Client: My target is chorismate lyase from Pseudidiomarina: MLGNELPAEWNALEWAVQATVTHWQLAVKHPPQLEVLGCQVSRWMPHFSWCESGESLWLLQQLNDVYWLSEFRHAPTKELPATSNWRGLRLQRFSAQGQIIEVHHSPHHPQQLESFLKLRHPLRKPKMMELSHGRFYMSLQNPTEEVFIYQRAEGTLLVSAKQK

My starting design is a 64-residue minibinder: MKKKLLAVAVNIGPHDPGDEYMPIIITRVYRTDDGEIIIELTPKIVRTEDLEKLEAELDAELEQ

Computed backbone of the complex, before any changes:
Amino acid sequence: MLGNELPAEWNALEWAVQATVTHWQLAVKHPPQLEVLGCQVSRWMPHFSWCESGESLWLLQQLNDVYWLSEFRHAPTKELPATSNWRGLRLQRFSAQGQIIEVHHSPHHPQQLESFLKLRHPLRKPKMMELSHGRFYMSLQNPTEEVFIYQRAEGTLLVSAKQK
Amino acid sequence: MKKKLLAVAVNIGPHDPGDEYMPIIITRVYRTDDGEIIIELTPKIVRTEDLEKLEAELDAELEQ
Repeated sequence: MLGNELPAEWNALEWAVQATVTHWQLAVKHPPQLEVLGCQVSRWMPHFSWCESGESLWLLQQLNDVYWLSEFRHAPTKELPATSNWRGLRLQRFSAQGQIIEVHHSPHHPQQLESFLKLRHPLRKPKMMELSHGRFYMSLQNPTEEVFIYQRAEGTLLVSAKQK
Repeated sequence: MKKKLLAVAVNIGPHDPGDEYMPIIITRVYRTDDGEIIIELTPKIVRTEDLEKLEAELDAELEQ
């Protein structure tokens, strides 16, 4: 029960949505310190943080003054057809103040995503950069979209941000 | 006490691609006049084909 291991001051409201994913909404006034989960935190944007601890990937998202914590546990990735939606299976969508943030679980390797988008959507002008091992950033145009990409053994987690 | 809708979220629960229905949880985040945050959770089972329409309706709530 991972909710029992979270700091009490986070006032986490647990959702048991899938066996491999748990989401919490946190009622805190200040950004929680993810280091208490026993992991080294990586931050690339003010409102996104992640860390890895054991077989779990933790993602903290800030939407205005509300924090959303997700744990993605290890599990066999369900295979998706290679020619389907390049983003794969959508897990979550946030919408606030004209901004849309979506979380997807894709069976595709990051280089496959860039190659596919260059071939099938050249006007989106995909441009990918490796931030660290297994962590990528991809920009798209027409319309503008930023995609943060977290490569894992069981598939690729995509966090996309775009204007509505 | 008045409240203003700040954000909406849709979390999608376990399902297979191609399933006719999927479980979701809708989250609405409000701020009150005195600055407190209220979070409202609505669990639903929706037709997969209706999700885009539902999300458009939620976005319309944000713009009111």

How does it sit?

Consultant: All structures and outcomes here are computed, not measured. The binder's first strand pairs, backbone to backbone, with target Leu91, Arg93 and Ser95. Its sheet covers target Trp15, Trp68 and Phe94, while acidic residues on its helix meet target Arg90, Arg93 and Lys164.

Client: The first round changes the binder by Pro14→Arg, Ile25→His and Asp59→Gly. Pro14 touches target Val17 and Gln18, Ile25 target Trp15, and Asp59 target Arg93, Ser95 and Lys164. Should we expect improvement?

Consultant: No, expect a steep decline, with no reliable pose. Losing Asp59's salt bridges and putting flexible glycine in a helix may both hurt, though the other changes could contribute.

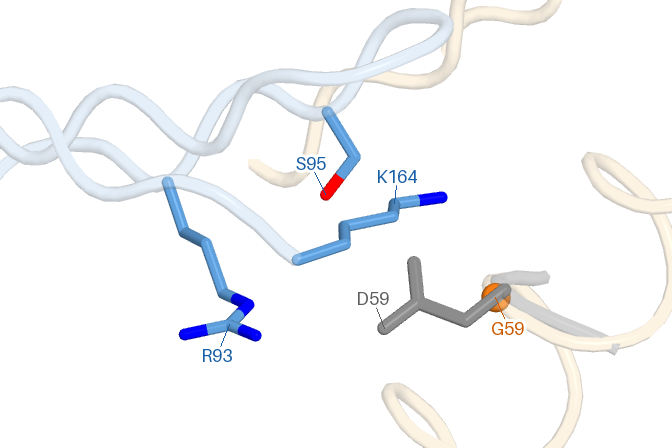
Asp59→Gly near target Arg93, Ser95 and Lys164, with the old side chain gray, the new one orange and target residues blue. Each close-up shows one of several predicted models, with close polar atoms joined by dashes; the discussion ignores those that don't recur across predictions.

Client: Do Asp16→Glu, Asp59→Ile and Leu62→Trp strengthen binding? Asp16 grazes target Lys78, Asp59 makes those salt bridges, and Leu62 rests on target Ser95.

Consultant: No, predicted binding weakens greatly, and the binder's placement is uncertain. Isoleucine cannot replace the acid's charge, and tryptophan may crowd the helix against the target.

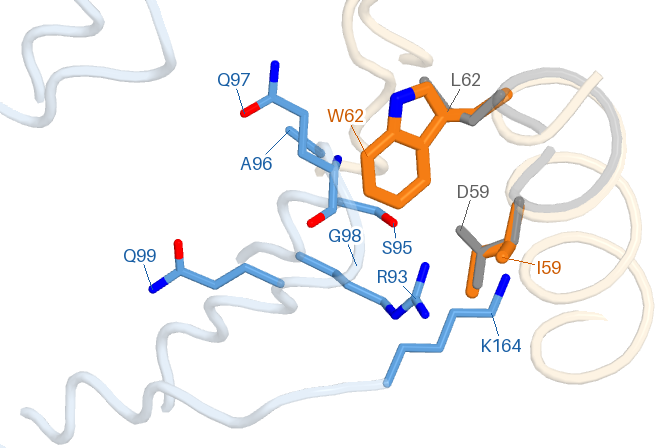
Asp59→Ile and Leu62→Trp, overlaid on the earlier pose, near target Arg93, Ser95 and Lys164.

Client: How does Val10→Ala with Thr27→Ile stack up against the start? Val10's backbone pairs with target Arg93, while Thr27 hydrogen-bonds to target Gln25 and touches Trp68.

Consultant: Far behind in the predictions, without a dependable pose. Alanine favors strands less than valine, and isoleucine lacks threonine's hydroxyl; either could matter.

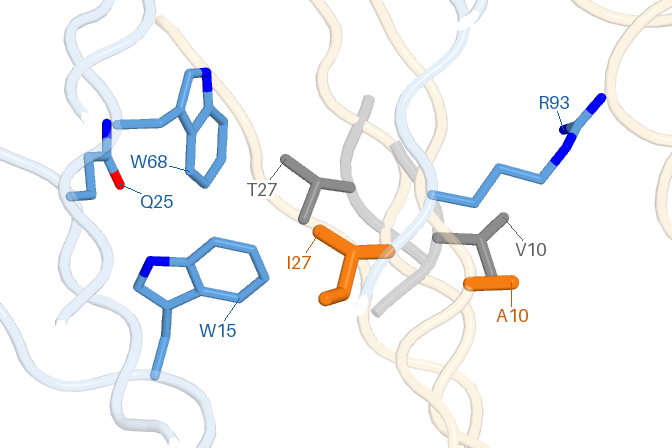
Thr27→Ile and Val10→Ala near target Trp15, Gln25, Trp68 and Arg93.

Client: Is Val10→Thr with Ile45→Thr harmful or helpful? Val10 has that backbone bond, and Ile45, on the third strand, has no lasting target contact.

Consultant: Helpful, the predictions suggest, so this becomes the best design so far. Thr10 keeps the bond to target Arg93, and Thr45 stays uninvolved. Threonine adds polarity while still suiting a strand, but the contacts don't explain the gain.

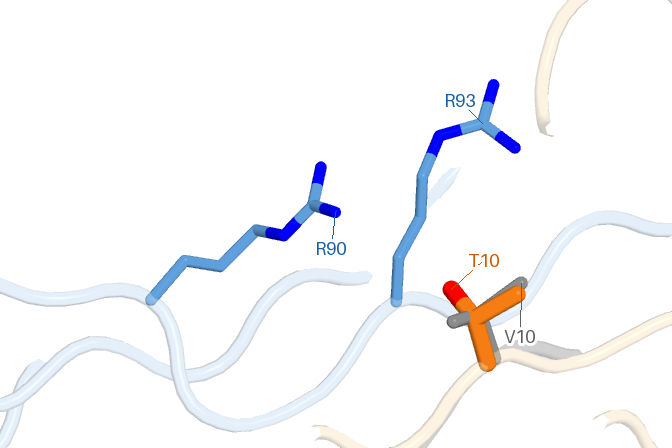
Val10→Thr near target Arg90 and Arg93.

Client: Next come Val8→Ser and Ile12→Met. Val8 pairs with target Ser95; Ile12 lies against target Leu91, with backbone bonds to it and Gln18. Does this variant outperform the best design so far?

Consultant: No, it is predicted to underperform. The strand pairing survives and Met12 touches target Leu89, but binder Asp16 loses its salt bridge to target Lys78. Giving up two beta-branched side chains may loosen the strand.

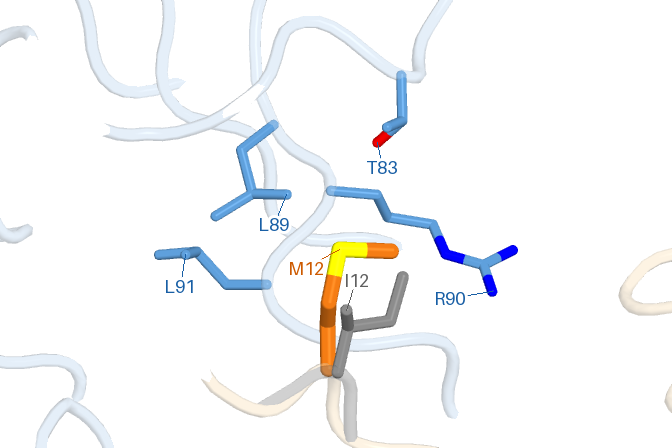
Ile12→Met near target Thr83, Leu89, Arg90 and Leu91, with the old binder overlaid on the new pose.

Client: Should we expect improvement from Thr10→Trp, Asp16→Gln and Ile25→Tyr? The old residues meet target Arg93, Lys78 and Trp15, respectively.

Consultant: No, expect no meaningful difference, so these aren't kept. Trp10 lies against target Arg90 and Arg93, Tyr25 meets target Gln18, and Gln16 gives up the salt bridge. Gains and losses may cancel.

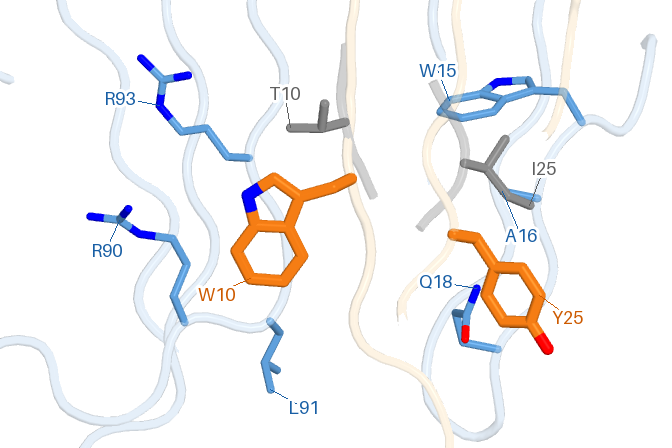
Thr10→Trp and Ile25→Tyr near target Trp15, Gln18, Arg90 and Arg93.

Client: Do Pro17→Arg and Asp59→Ser bring stronger binding? Pro17, in a loop, touches target Pro81, and Asp59 bonds to target Arg93 and Ser95.

Consultant: No, modelled binding weakens sharply, and no clear pose emerges. Serine is polar but cannot form a salt bridge, which hints that charge matters here. Losing proline may also slacken the loop.

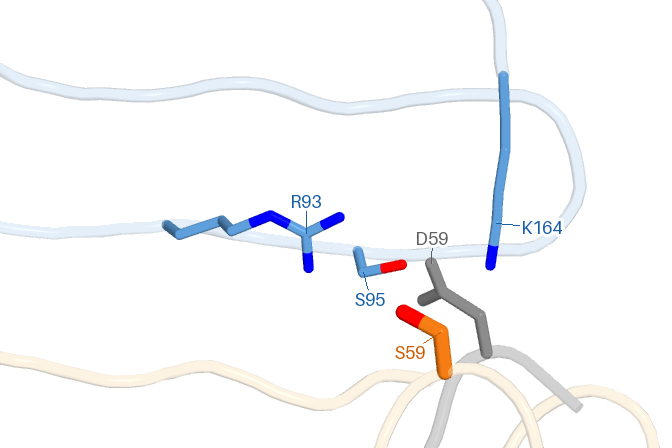
Asp59→Ser near target Arg93, Ser95 and Lys164.

Client: How does Ala7→Val with Leu62→Tyr compare with the best design so far? Ala7 brushes target Ser95 and Ala96, and Leu62 leans on that same serine.

Consultant: It is predicted to fall far behind, with no trustworthy placement. Both side chains grow, perhaps beyond the room available at this end of the paired strands.

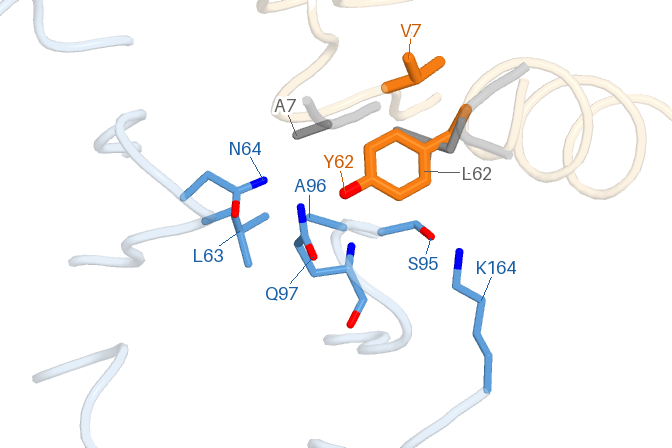
Leu62→Tyr and Ala7→Val, overlaid on the earlier pose, near target Leu63, Ser95 and Ala96.

Client: Are Leu6→Val and Val29→Ile harmful or helpful? Leu6 touches target Asn64 and bonds to it through the backbone, while Val29 skims target Val66.

Consultant: Neither, by the predictions, and they aren't kept. Val6 only grazes target Asn64, Ala96 and Gln97, and Ile29 has no persistent contact. These spots seem to tolerate modest hydrophobic swaps.

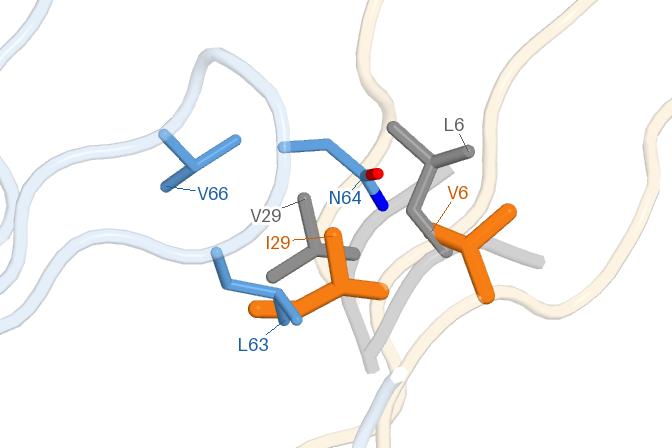
Leu6→Val and Val29→Ile near target Leu63, Asn64 and Val66.

Client: On the helix, take Leu51→Met, Glu55→Val and Asp59→Ala. Leu51 brushes target Arg90, Glu55 forms a salt bridge with it, and Asp59 forms one with target Arg93. Is it fair to say this variant does better?

Consultant: No, it is predicted to do far worse, and its pose is unresolved. Removing two acids that face arginines is the likeliest cause.

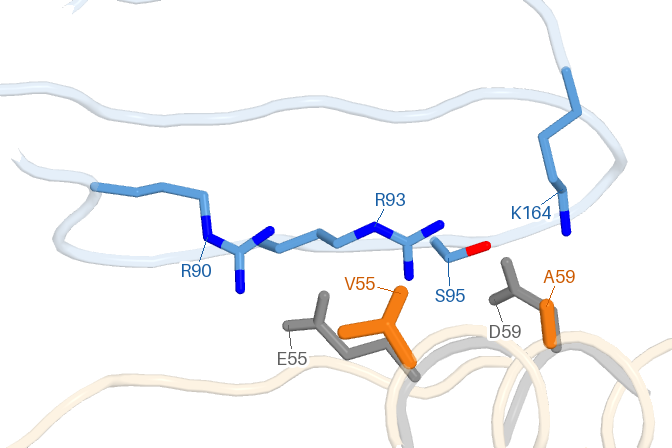
Asp59→Ala and Glu55→Val, overlaid on the earlier pose, near target Arg90, Arg93, Ser95 and Lys164.

Client: Should we expect a gain from Ala9→Met, Leu41→Pro and Thr48→Ile? Ala9 touches target Phe94, Leu41 touches target Trp15, and Thr48 has no regular partner.

Consultant: Yes, improvement is expected, and all three carry forward. Met9 reaches target Trp15, Gln92 and Phe94, Pro41 loses contact, and Ile48 grazes target Ala82 and Thr83. Binder Asn11 gains a hydrogen bond to target Leu91's backbone, and binder Ile12 meets target Thr83 and Leu89. Flexible methionine plausibly fills space among the aromatic rings, though its effect isn't isolated.

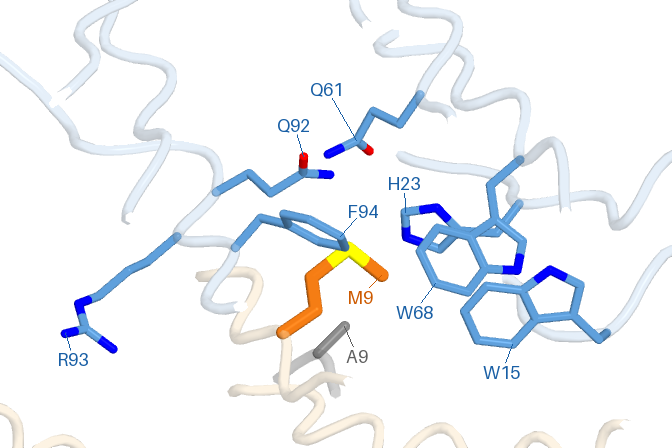
Ala9→Met near target Trp15, His23, Trp68, Gln92 and Phe94.

Client: Do Leu6→Ile and Glu55→Tyr tighten binding? Leu6 now rests on target Leu63, and Glu55 forms salt bridges with target Arg90 and Arg93.

Consultant: No, computed binding weakens. Ile6 keeps its contact, and Tyr55 lies against both arginines without pairing charges. That loss may be responsible, even though binder Glu52 picks up a salt bridge to target Arg90.

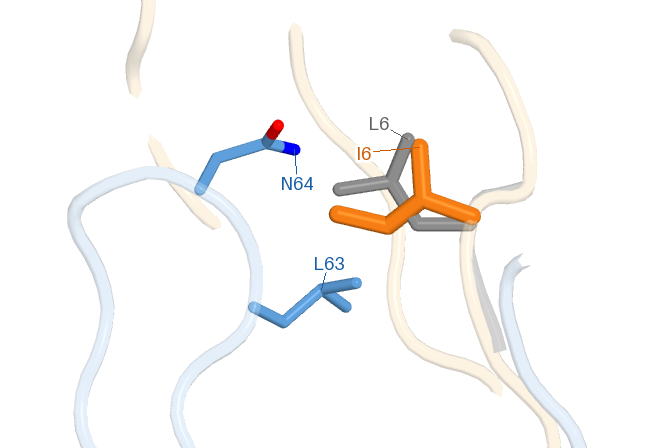
Leu6→Ile near target Leu63 and Asn64.

Client: Where does Ala7→Leu with Ile48→Thr stand against the best design so far? Ala7 now touches target Phe94, and Ile48 skims target Ala82 and Thr83.

Consultant: Far behind it, as modelled. Leu7 meets target Leu63 and Ala96 instead, Thr48 loses contact, and binder Asn11 and Ile12 shed some of theirs. Since earlier designs tolerate Thr48, I suspect leucine's bulk displaces the strand.

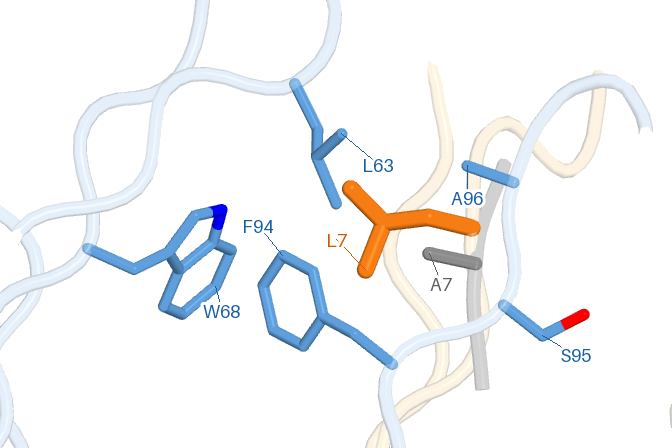
Ala7→Leu near target Leu63, Phe94 and Ala96.

Client: Is a round of Ile25→Thr, Thr27→Val and Pro41→Lys harmful or helpful? Ile25 touches target Gln18, Thr27 touches target Trp15, and Pro41 has no stable contact.

Consultant: Harmful, the predictions say. Thr25 and Lys41 hold nothing consistently, Val27 only brushes target Trp15, and binder Asn11 and Ile12 again lose contacts. Valine is about threonine's size, so the missing hydroxyl may matter, but the blame could be shared.

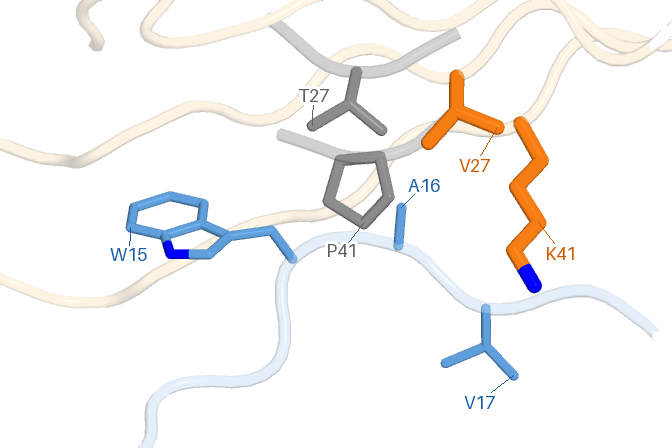
Thr27→Val and Pro41→Lys near target Trp15, Ala16 and Val17.

Client: Consider Ile12→Glu, Pro14→Glu and Ile39→Val. Ile12 sits against target Thr83, Leu89 and Arg90, Pro14 against target Ala19, and Ile39 against target Trp15 and Trp68. Does this outperform the best design so far?

Consultant: No, it is expected to underperform. Glu12 gains a salt bridge to target Arg90 but leaves Thr83 and Leu89, Glu14 makes only glancing contacts, and Val39 loses target Trp15. The new charge pair apparently cannot repay the lost packing.

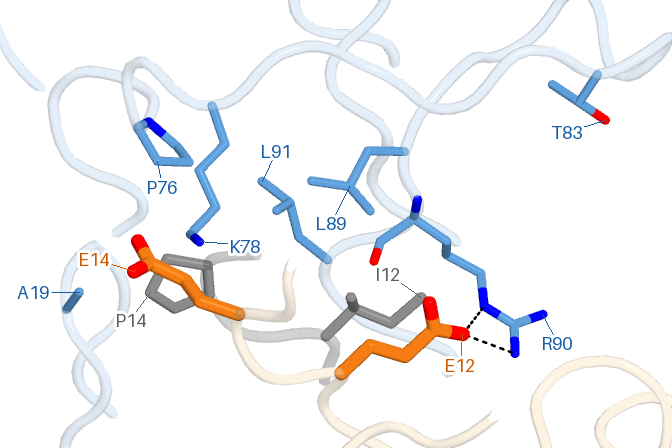
Ile12→Glu and Pro14→Glu near target Ala19, Lys78, Leu89 and Arg90.

Client: If we introduce Gly13→Tyr and Leu62→His, should the binder improve? Gly13, in the loop, grazes target Gln18, and Leu62 still rests on target Ser95.

Consultant: No, expect a large decline. Tyr13 touches target Gln18 and His62 hydrogen-bonds to target Lys164, but binder Asn11 loses its bond to target Leu91, and binder Ile12 leaves target Thr83 and Leu89. The loop may need glycine's flexibility, or a ring may fit poorly at position 62.

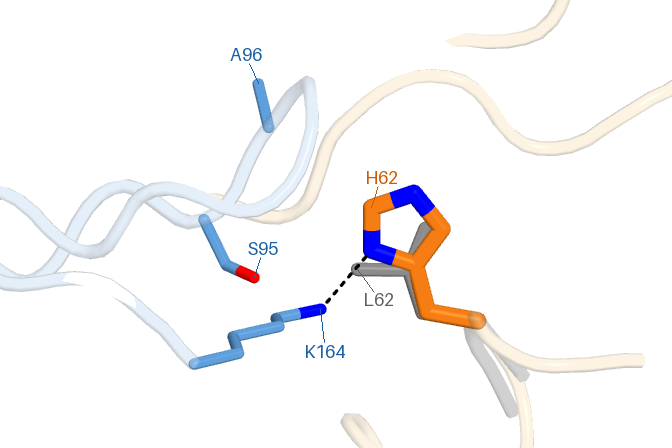
Leu62→His near target Ser95, Ala96 and Lys164.

Client: Do Thr10→Asn and Ile25→Thr give stronger binding? Thr10's backbone pairs with target Arg93, and Ile25 touches target Gln18.

Consultant: Yes, stronger binding is predicted, and both are kept. Those contacts persist, Asn10 adds a hydrogen bond to target Arg90, and binder Met9 reaches target His23. Asparagine's amide is a suitable partner for arginine and may explain the gain, although neither change appears alone.

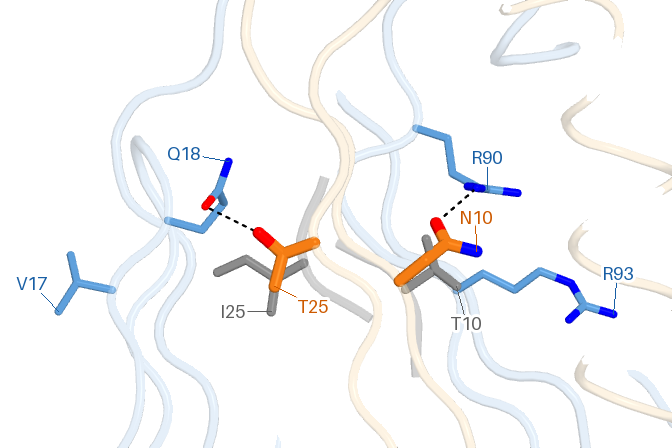
Thr10→Asn and Ile25→Thr near target Val17, Gln18, Arg90 and Arg93.

Client: Which design is best overall?

Consultant: The one from that round: MKKKLLAVMNNIGPHDPGDEYMPITITRVYRTDDGEIIIEPTPKTVRIEDLEKLEAELDAELEQ

Relative to the start, it carries Ala9→Met, Val10→Asn, Ile25→Thr, Leu41→Pro, Ile45→Thr and Thr48→Ile. Its predicted binding is far better, and its interface is modelled with confidence.

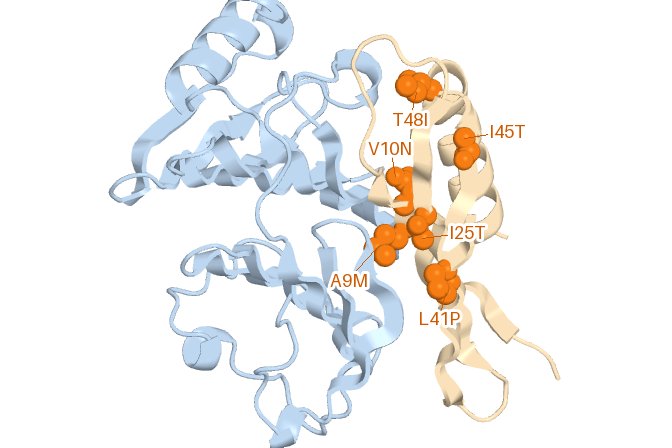
The whole final complex, with the target pale blue, the binder pale orange and side chains that differ from the start as orange spheres.

Client: So what does this target want from a binder?

Consultant: The predictions favor a strand that pairs with the target's backbone around Arg93 and Ser95. Along that binder strand, they favor small Ala7, long hydrophobic Met9 among target Trp15, Trp68 and Phe94, hydrogen-bonding Asn10 and Asn11, and branched Ile12 against target Thr83 and Leu89. Binder Thr27 and Ile39 help cover target Trp15. On the helix, they favor acidic Glu55, Asp59 and Glu63 facing target Arg90, Arg93 and Lys164, with binder Leu62 on target Ser95.

They disfavor removing the charge at binder position 55 or 59, enlarging Ala7, placing a ring at 62, making Thr27 purely hydrophobic, or trading Ile12 for methionine or glutamate. Every round combines changes, so each preference is an inference, firmest where different replacements fare alike, as at Asp59 and Leu62.